# Minibinder interface with Gordonia homocitrate synthase

Target, homocitrate synthase from Gordonia: MTISESIRSHAGLISRGEVSPLKDVPFHGAADAPITRRVLAGGDLFPEAEKRVVAHEMRAVSAAARDYCEPHVHDCPEINILLSLDRLVYEITLGDEVYEVEAPASIYIPAGLVHSANVIEGSGFFVAIIETADYVAKPPPAQAS

Starting minibinder: MIEVVFVADGEPHRVSAASAEDAARLRRRLRARFLRLLRDGNRTVIFVTRTATLTVRRDADGRLRAEVRRHR

Structure prediction before any mutation:
Amino acid sequence: MTISESIRSHAGLISRGEVSPLKDVPFHGAADAPITRRVLAGGDLFPEAEKRVVAHEMRAVSAAARDYCEPHVHDCPEINILLSLDRLVYEITLGDEVYEVEAPASIYIPAGLVHSANVIEGSGFFVAIIETADYVAKPPPAQAS
Amino acid sequence: MIEVVFVADGEPHRVSAASAEDAARLRRRLRARFLRLLRDGNRTVIFVTRTATLTVRRDADGRLRAEVRRHR
């Protein structure tokens, strides 16, 4: 090991994430539920990263749909992951379809597909992997009959 | 075919299922929120459970029909 190697650190490659309340996210409102949201990659975290990663930690959410996430679209693909050591149920909108999904599950959301994701009940994690480091959400396109 | 009747907001909704087992799955899953989505938005509602996927949609004649696909 040289002195340059002992000076160089890889600590900047590790982050504990940044707490980011749901109410501050476009197309999201406040959730009256025990949910902690963290940005784990993207934004100011890992400037060279090409993806945005967000996690929601649910702690004993009661049995009720929470309409904090409004339908929206991205110009890039997104993957949602639902994981639980016990029980976690989500309401997922994909286009004109509404899904009630029990964990474990993954949801692939192509660019341009209208979607939303709201916890119904349980404990566990929702992880979103957005295929761009910058968060850009747009309203659904105007609906023609 | 078995017809299951759900009452939401004071109105009956009839959903046909292929079997008593499928009807029991419907009774455990459909709630007023989803019945309103089926009524108001002409949406398809899908329940993805650990063992089966239950799909509720409006068919061509306007009737609600449930289909169940069991997972391997």

All structures and binding effects here are computed predictions, not measurements.

## Strand 3

Variant A32P+I46P is predicted to lower affinity sharply relative to the starting design, the first baseline. No reliable complex emerges. Binder Ala32, in helix 2, has no steady target contact, but Ile46, in strand 3, makes backbone hydrogen bonds with target Val98 and Glu100. Proline lacks a backbone NH and could disrupt either the helix or this pairing.

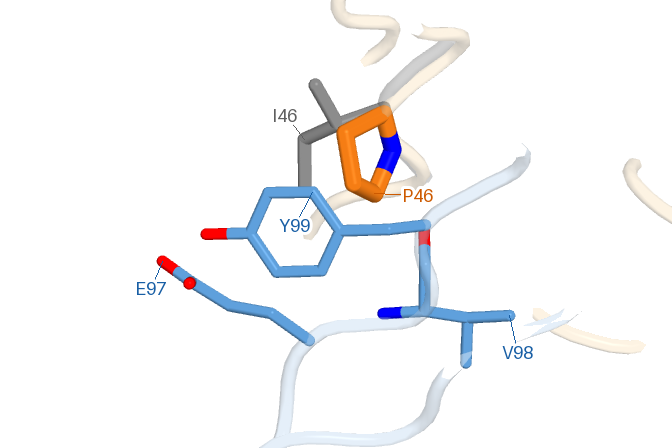
I46P laid onto the baseline pose, with the old side chain gray, the new one orange, and target Glu97, Val98 and Tyr99 blue. Each close-up shows one of several predicted models, with close polar atoms joined by dashes; some don't hold up in repeat predictions, and the text doesn't count them.

The binder is changed by R29N+I46V, and severe impairment of predicted binding follows. The candidate has no dependable placement. Asparagine cannot keep the salt bridges from binder Arg29, in helix 1, to target Glu100 and Glu102, while valine shortens the side chain lying against target Glu97 and Tyr99. Either could matter.

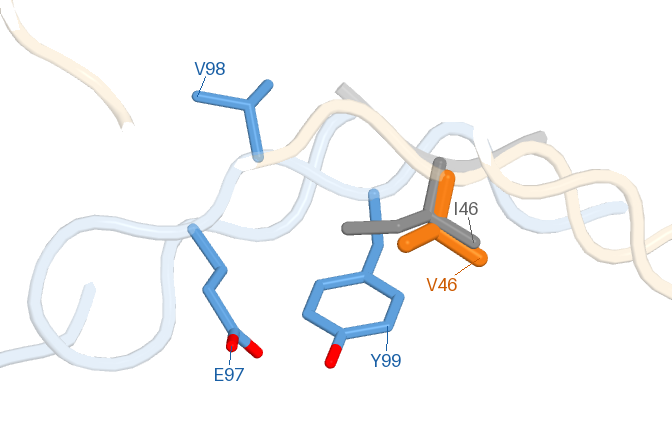
I46V beside target Glu97, Val98 and Tyr99.

Under I46A+V48I, interaction with the target is predicted to be favoured. Binder Ala46 gives up target Glu97 but still touches Tyr99, and binder Ile48 reaches target Tyr99 as well as Val101. Both keep their backbone hydrogen bonds, so shifting bulk along the strand may improve the fit. Both swaps enter the baseline.

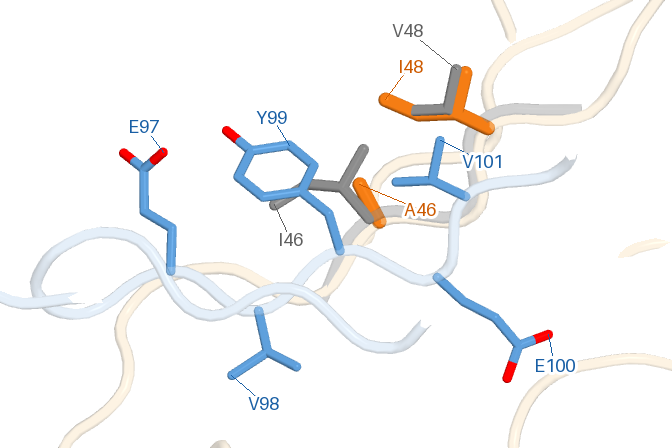
I46A+V48I along target Glu97 to Val101.

## The helices and loops around strand 3

The F34I+R43V variant shows much poorer predicted binding. Its bound arrangement is uncertain. Binder Phe34, in helix 2, only grazes target Glu91 and Glu100, whereas binder loop residue Arg43 holds target Asp96 through packing, a backbone hydrogen bond and a salt bridge. Losing that charge pair is a plausible cause, though neither swap is isolated.

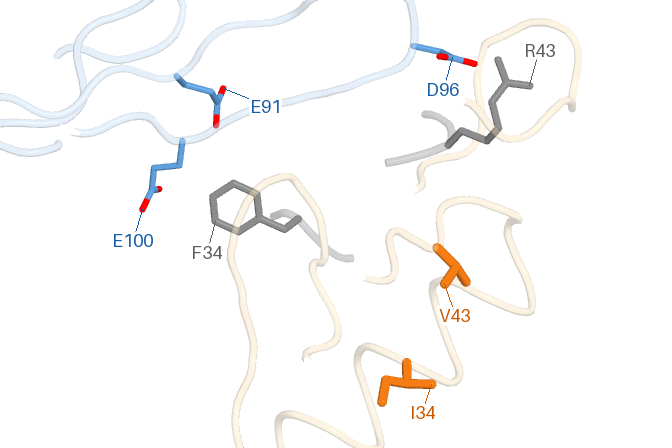
F34I+R43V laid onto the baseline pose near target Glu91, Asp96 and Glu100.

In terms of predicted binding, F47D+R50L is a large step backward. No convincing complex is found. Aspartate puts a negative charge where binder Phe47 rests against target Glu100, inviting repulsion. Leucine cannot reproduce the side-chain hydrogen bonds from binder Arg50, in the loop after strand 3, to the backbone of target Asp86 and Ala103.

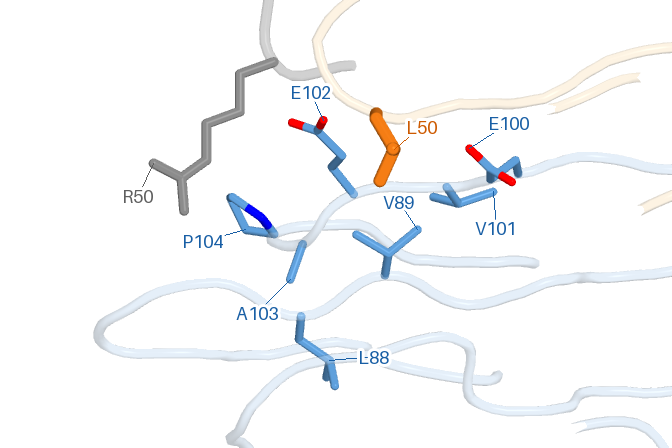
R50L laid onto the baseline pose near target Glu102, Ala103 and Pro104.

Computed binding after T44V+R50Q is worse than that of the baseline. Binder Val44, in strand 3, keeps threonine's contacts with target Glu97 and Val98. Binder Gln50 still bonds to target Glu102 and Ala103 but no longer reaches Asp86. That loss alone does not establish the cause.

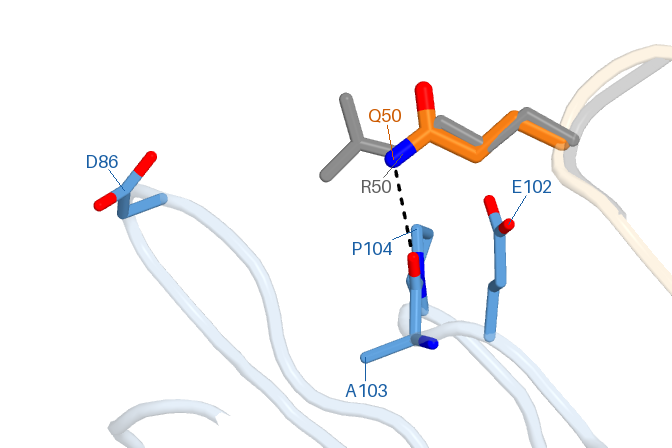
R50Q with target Asp86, Glu102, Ala103 and Pro104.

Variant R29L+R50V is modelled as strongly affinity-lowering. It cannot be placed reliably. Hydrocarbon side chains replace binder Arg29, which pairs with target Glu100 and Glu102, and binder Arg50, which bonds to the target backbone. They probably suit these polar partners poorly.

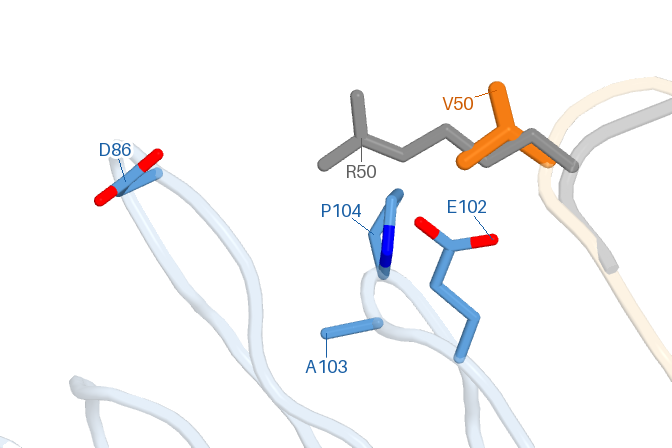
R50V with target Asp86, Glu102, Ala103 and Pro104.

The binder is changed by M1V+F34R, and the expected result is heavily impaired binding. No trustworthy arrangement appears. Binder Met1 has no steady target contact and Phe34 only brushes target Glu91 and Glu100, so the contacts explain little. The aromatic ring may instead support the binder's own fold.

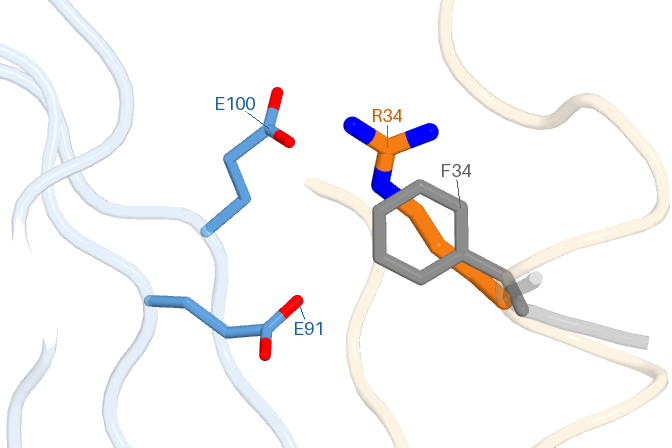
F34R laid onto the baseline pose near target Glu91 and Glu100.

Under L37V+R43D, interaction is predicted to be strongly disfavoured. The complex is poorly defined. Valine shortens binder Leu37, the helix 2 residue that leans on target Val98. Aspartate reverses the charge of binder Arg43, probably turning attraction to target Asp96 into repulsion.

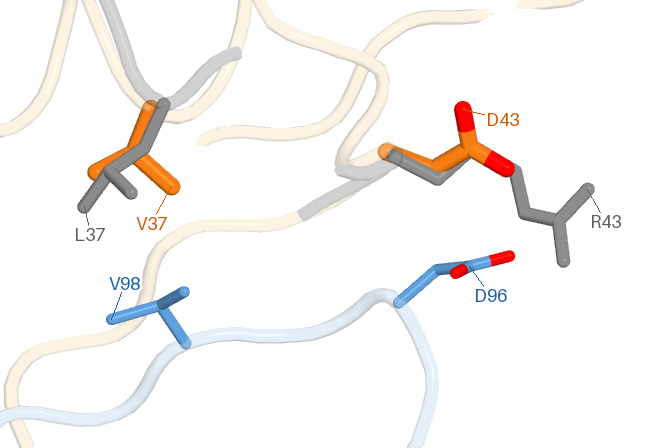
L37V+R43D beside target Asp96 and Val98.

The R43N+A46L variant shows far poorer computed binding. It finds no secure position. Neutral asparagine cannot keep binder Arg43's salt bridge to target Asp96. Leucine at binder position 46 may also crowd target Tyr99, which binder Ile48 now touches too.

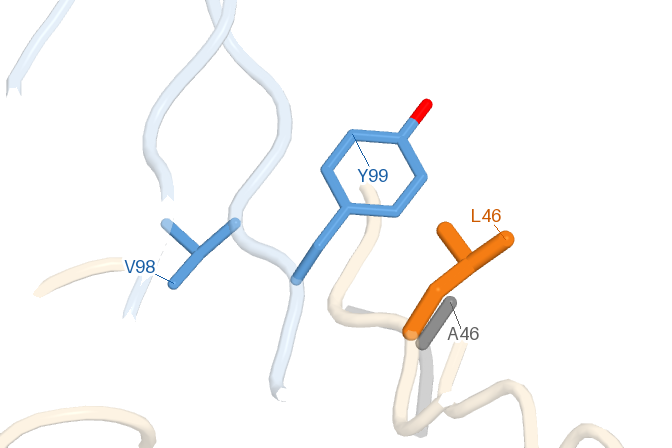
A46L beside target Val98 and Tyr99.

For modelled binding, R33K+F34M is a major step back from the baseline. Its placement is unresolved. Binder Arg33, in helix 2, forms salt bridges with target Asp67 and Glu91. Lysine keeps the charge but lacks the broad guanidinium group that may help span them. Removing the ring of binder Phe34 could equally be responsible.

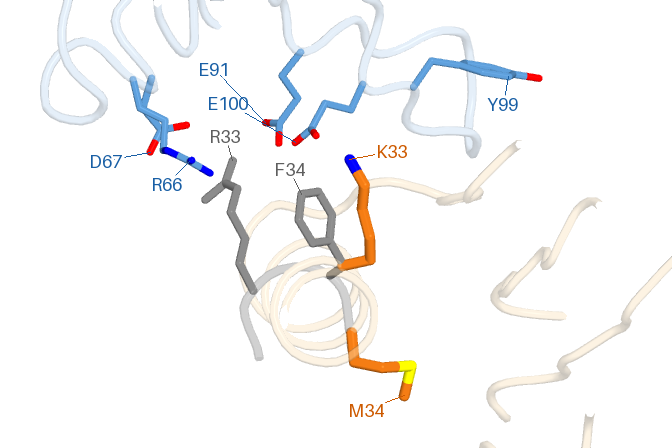
R33K+F34M laid onto the baseline pose near target Arg66, Asp67, Glu91, Tyr99 and Glu100.

## Both ends of strand 3 and their neighbours

Predicted binding after T44V+T49N is far worse than the baseline's. No clear binding mode emerges. Binder Thr44 contacts target Glu97 and Val98, and binder loop residue Thr49 sits against target Glu102. Valine closely matches threonine's shape, which casts suspicion on T49N without proving it responsible.

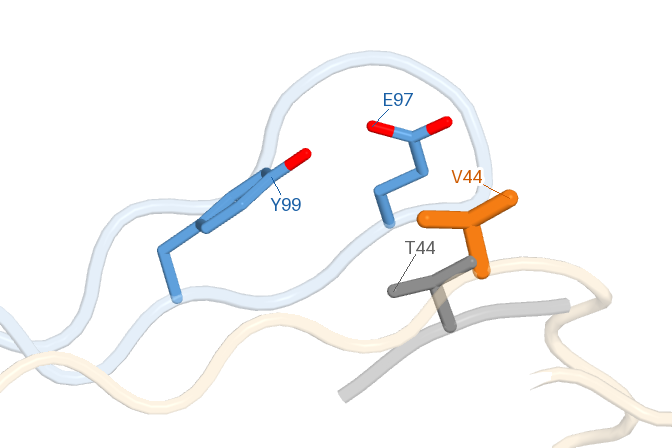
T44V laid onto the baseline pose near target Glu97 and Tyr99.

Variant L37N+T44V is predicted to be affinity-enhancing. Binder Asn37 stays against target Val98 and adds a hydrogen bond to Glu91, while binder Val44 gains contact with target Tyr99. Binder Arg33 leaves the like-charged target Arg66 and settles against Glu91 and Ile120. Since T44V fares badly in its other pairings, Asn37 or the combination likely matters. Both swaps join the baseline.

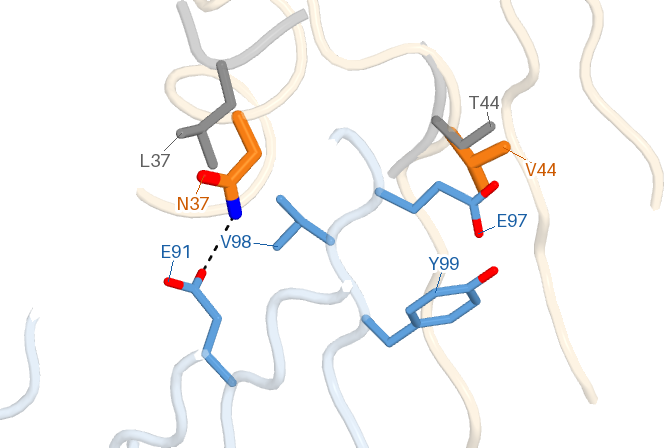
L37N+T44V with target Glu91, Glu97, Val98 and Tyr99.

The binder is changed by N42R+V56L, and a large loss of computed binding follows. Binder loop residue Asn42 nestles against target Asp96 and Val98, but arginine keeps only Val98 and gains no salt bridge. Binder Thr49 also loses target Glu102. Binder position 56, in strand 4, has no steady target contact, so any effect there is presumably indirect.

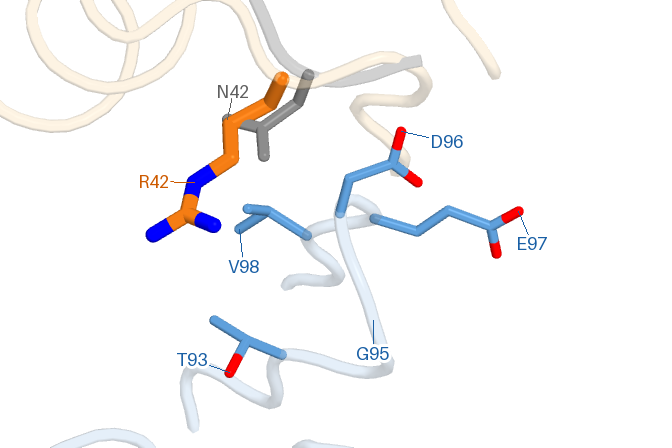
N42R near target Thr93 and Gly95 to Val98.

Under R50Q+V68L, interaction is expected to be heavily disfavoured. Binder Gln50 bonds to target Ala103 and touches Pro104, but the hydrogen bonds to Asp86 and Glu102 are gone. Binder Val44 also loses target Tyr99. Binder Leu68, in strand 5, makes no steady target contact and may act through the fold.

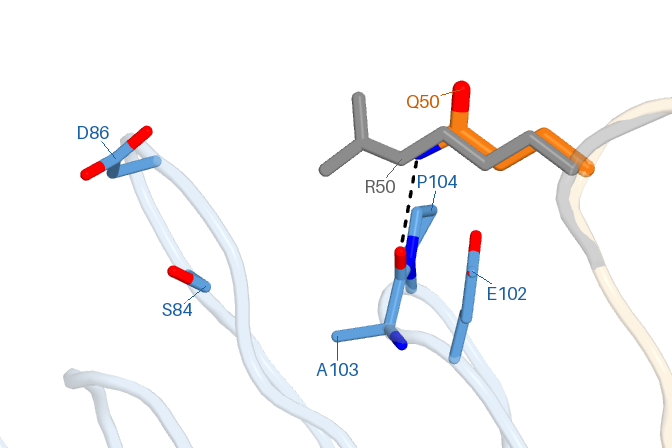
R50Q with target Ser84, Asp86, Glu102, Ala103 and Pro104.

The N37R+N42L variant shows much poorer modelled binding. No reliable complex is obtained. Binder Asn37 hydrogen-bonds to target Glu91, and binder Asn42 fits against target Asp96 and Val98. Bulkier replacements may not fit here, even though arginine could in principle pair with the glutamate.

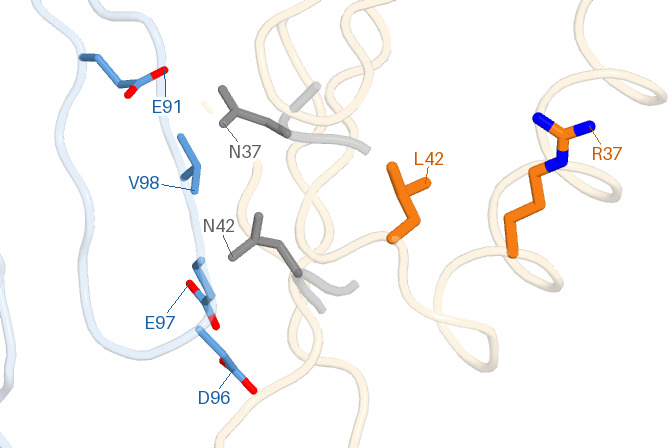
N37R+N42L laid onto the baseline pose near target Glu91, Asp96, Glu97 and Val98.

In predicted binding, N42G+V44R is a long step backward. Binder Arg44 gains a salt bridge to target Glu97 but loses Tyr99 and the backbone hydrogen bond with Val98. Binder Gly42 hardly reaches target Asp96. Hydrogen bonds from binder Asn37 to target Glu91 and from binder Arg43 to target Asp96 also disappear. New charge pairing apparently cannot compensate for a frayed strand end.

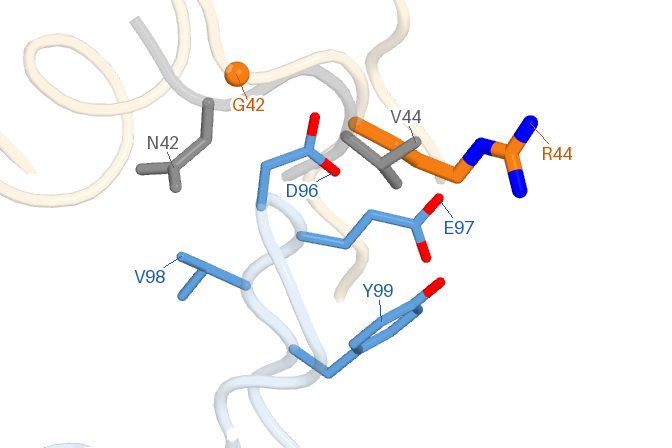
N42G+V44R along target Asp96 to Tyr99.

Computed binding after V5P+R50Q is better than that of the baseline. Binder Gln50 keeps the hydrogen bonds to target Glu102 and Ala103 while losing Asp86, and binder Arg29 regains a salt bridge with target Glu100. Binder position 5, in strand 1, has no steady target contact before or after. R50Q fares worse with other partners, so Pro5 may help indirectly, but the contacts do not show how. Both swaps are kept.

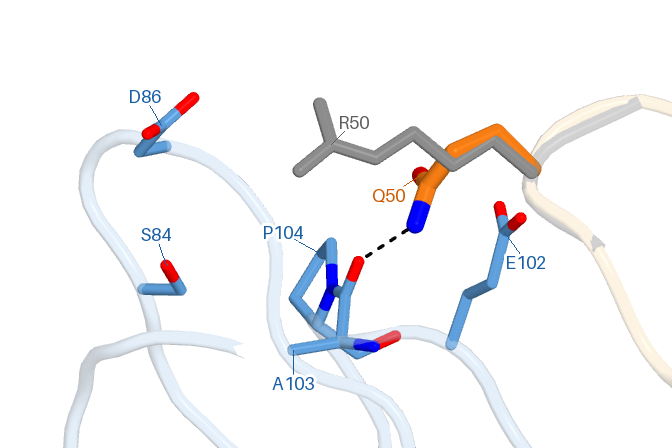
R50Q near target Ser84, Asp86 and Glu102 to Pro104.

## The whole interface

The best design overall carries V5P+L37N+T44V+I46A+V48I+R50Q. Its interface is modelled with confidence, and its predicted binding is far better than the starting design's.

Final sequence: MIEVPFVADGEPHRVSAASAEDAARLRRRLRARFLRNLRDGNRVVAFITQTATLTVRRDADGRLRAEVRRHR

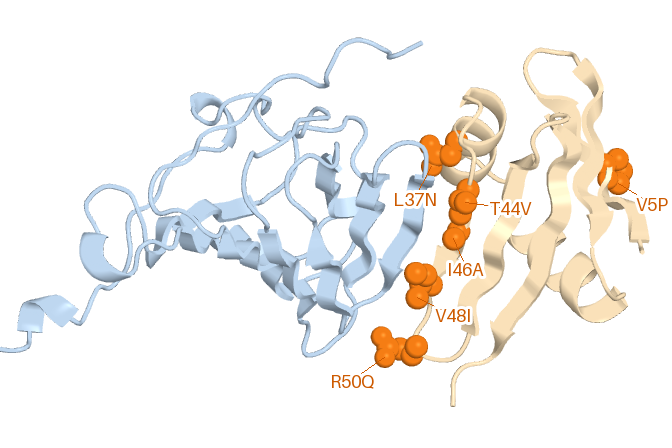
The final complex, with the target pale blue, the binder pale orange and side chains that differ from the start as orange spheres.

The predictions favour a binder strand whose backbone pairs with target Val98, Glu100 and Glu102. Nonpolar side chains of graded size suit it: binder Val44, Ala46 and Ile48 share target Tyr99, and binder Phe47 rests on target Glu100.

Around the strand, they favour arginines facing acids. Binder Arg29 meets target Glu100, binder Arg33 meets target Asp67 and Glu91, and binder Arg43 meets target Asp96 and Glu97. Compact asparagines suit binder positions 37 and 42. Binder position 50 does best with a hydrogen-bond donor for the backbone of target Ala103, either arginine or glutamine depending on the accompanying swaps.

The predictions argue against proline in the pairing strand, aspartate facing target acids, and replacing binder Arg29, Arg33, Phe34 or Arg43. Extra positive charge is no shortcut, as candidates with arginine at binder position 34, 37, 42 or 44 all fall far behind. Every candidate carries two swaps, so these preferences for single positions remain inferences.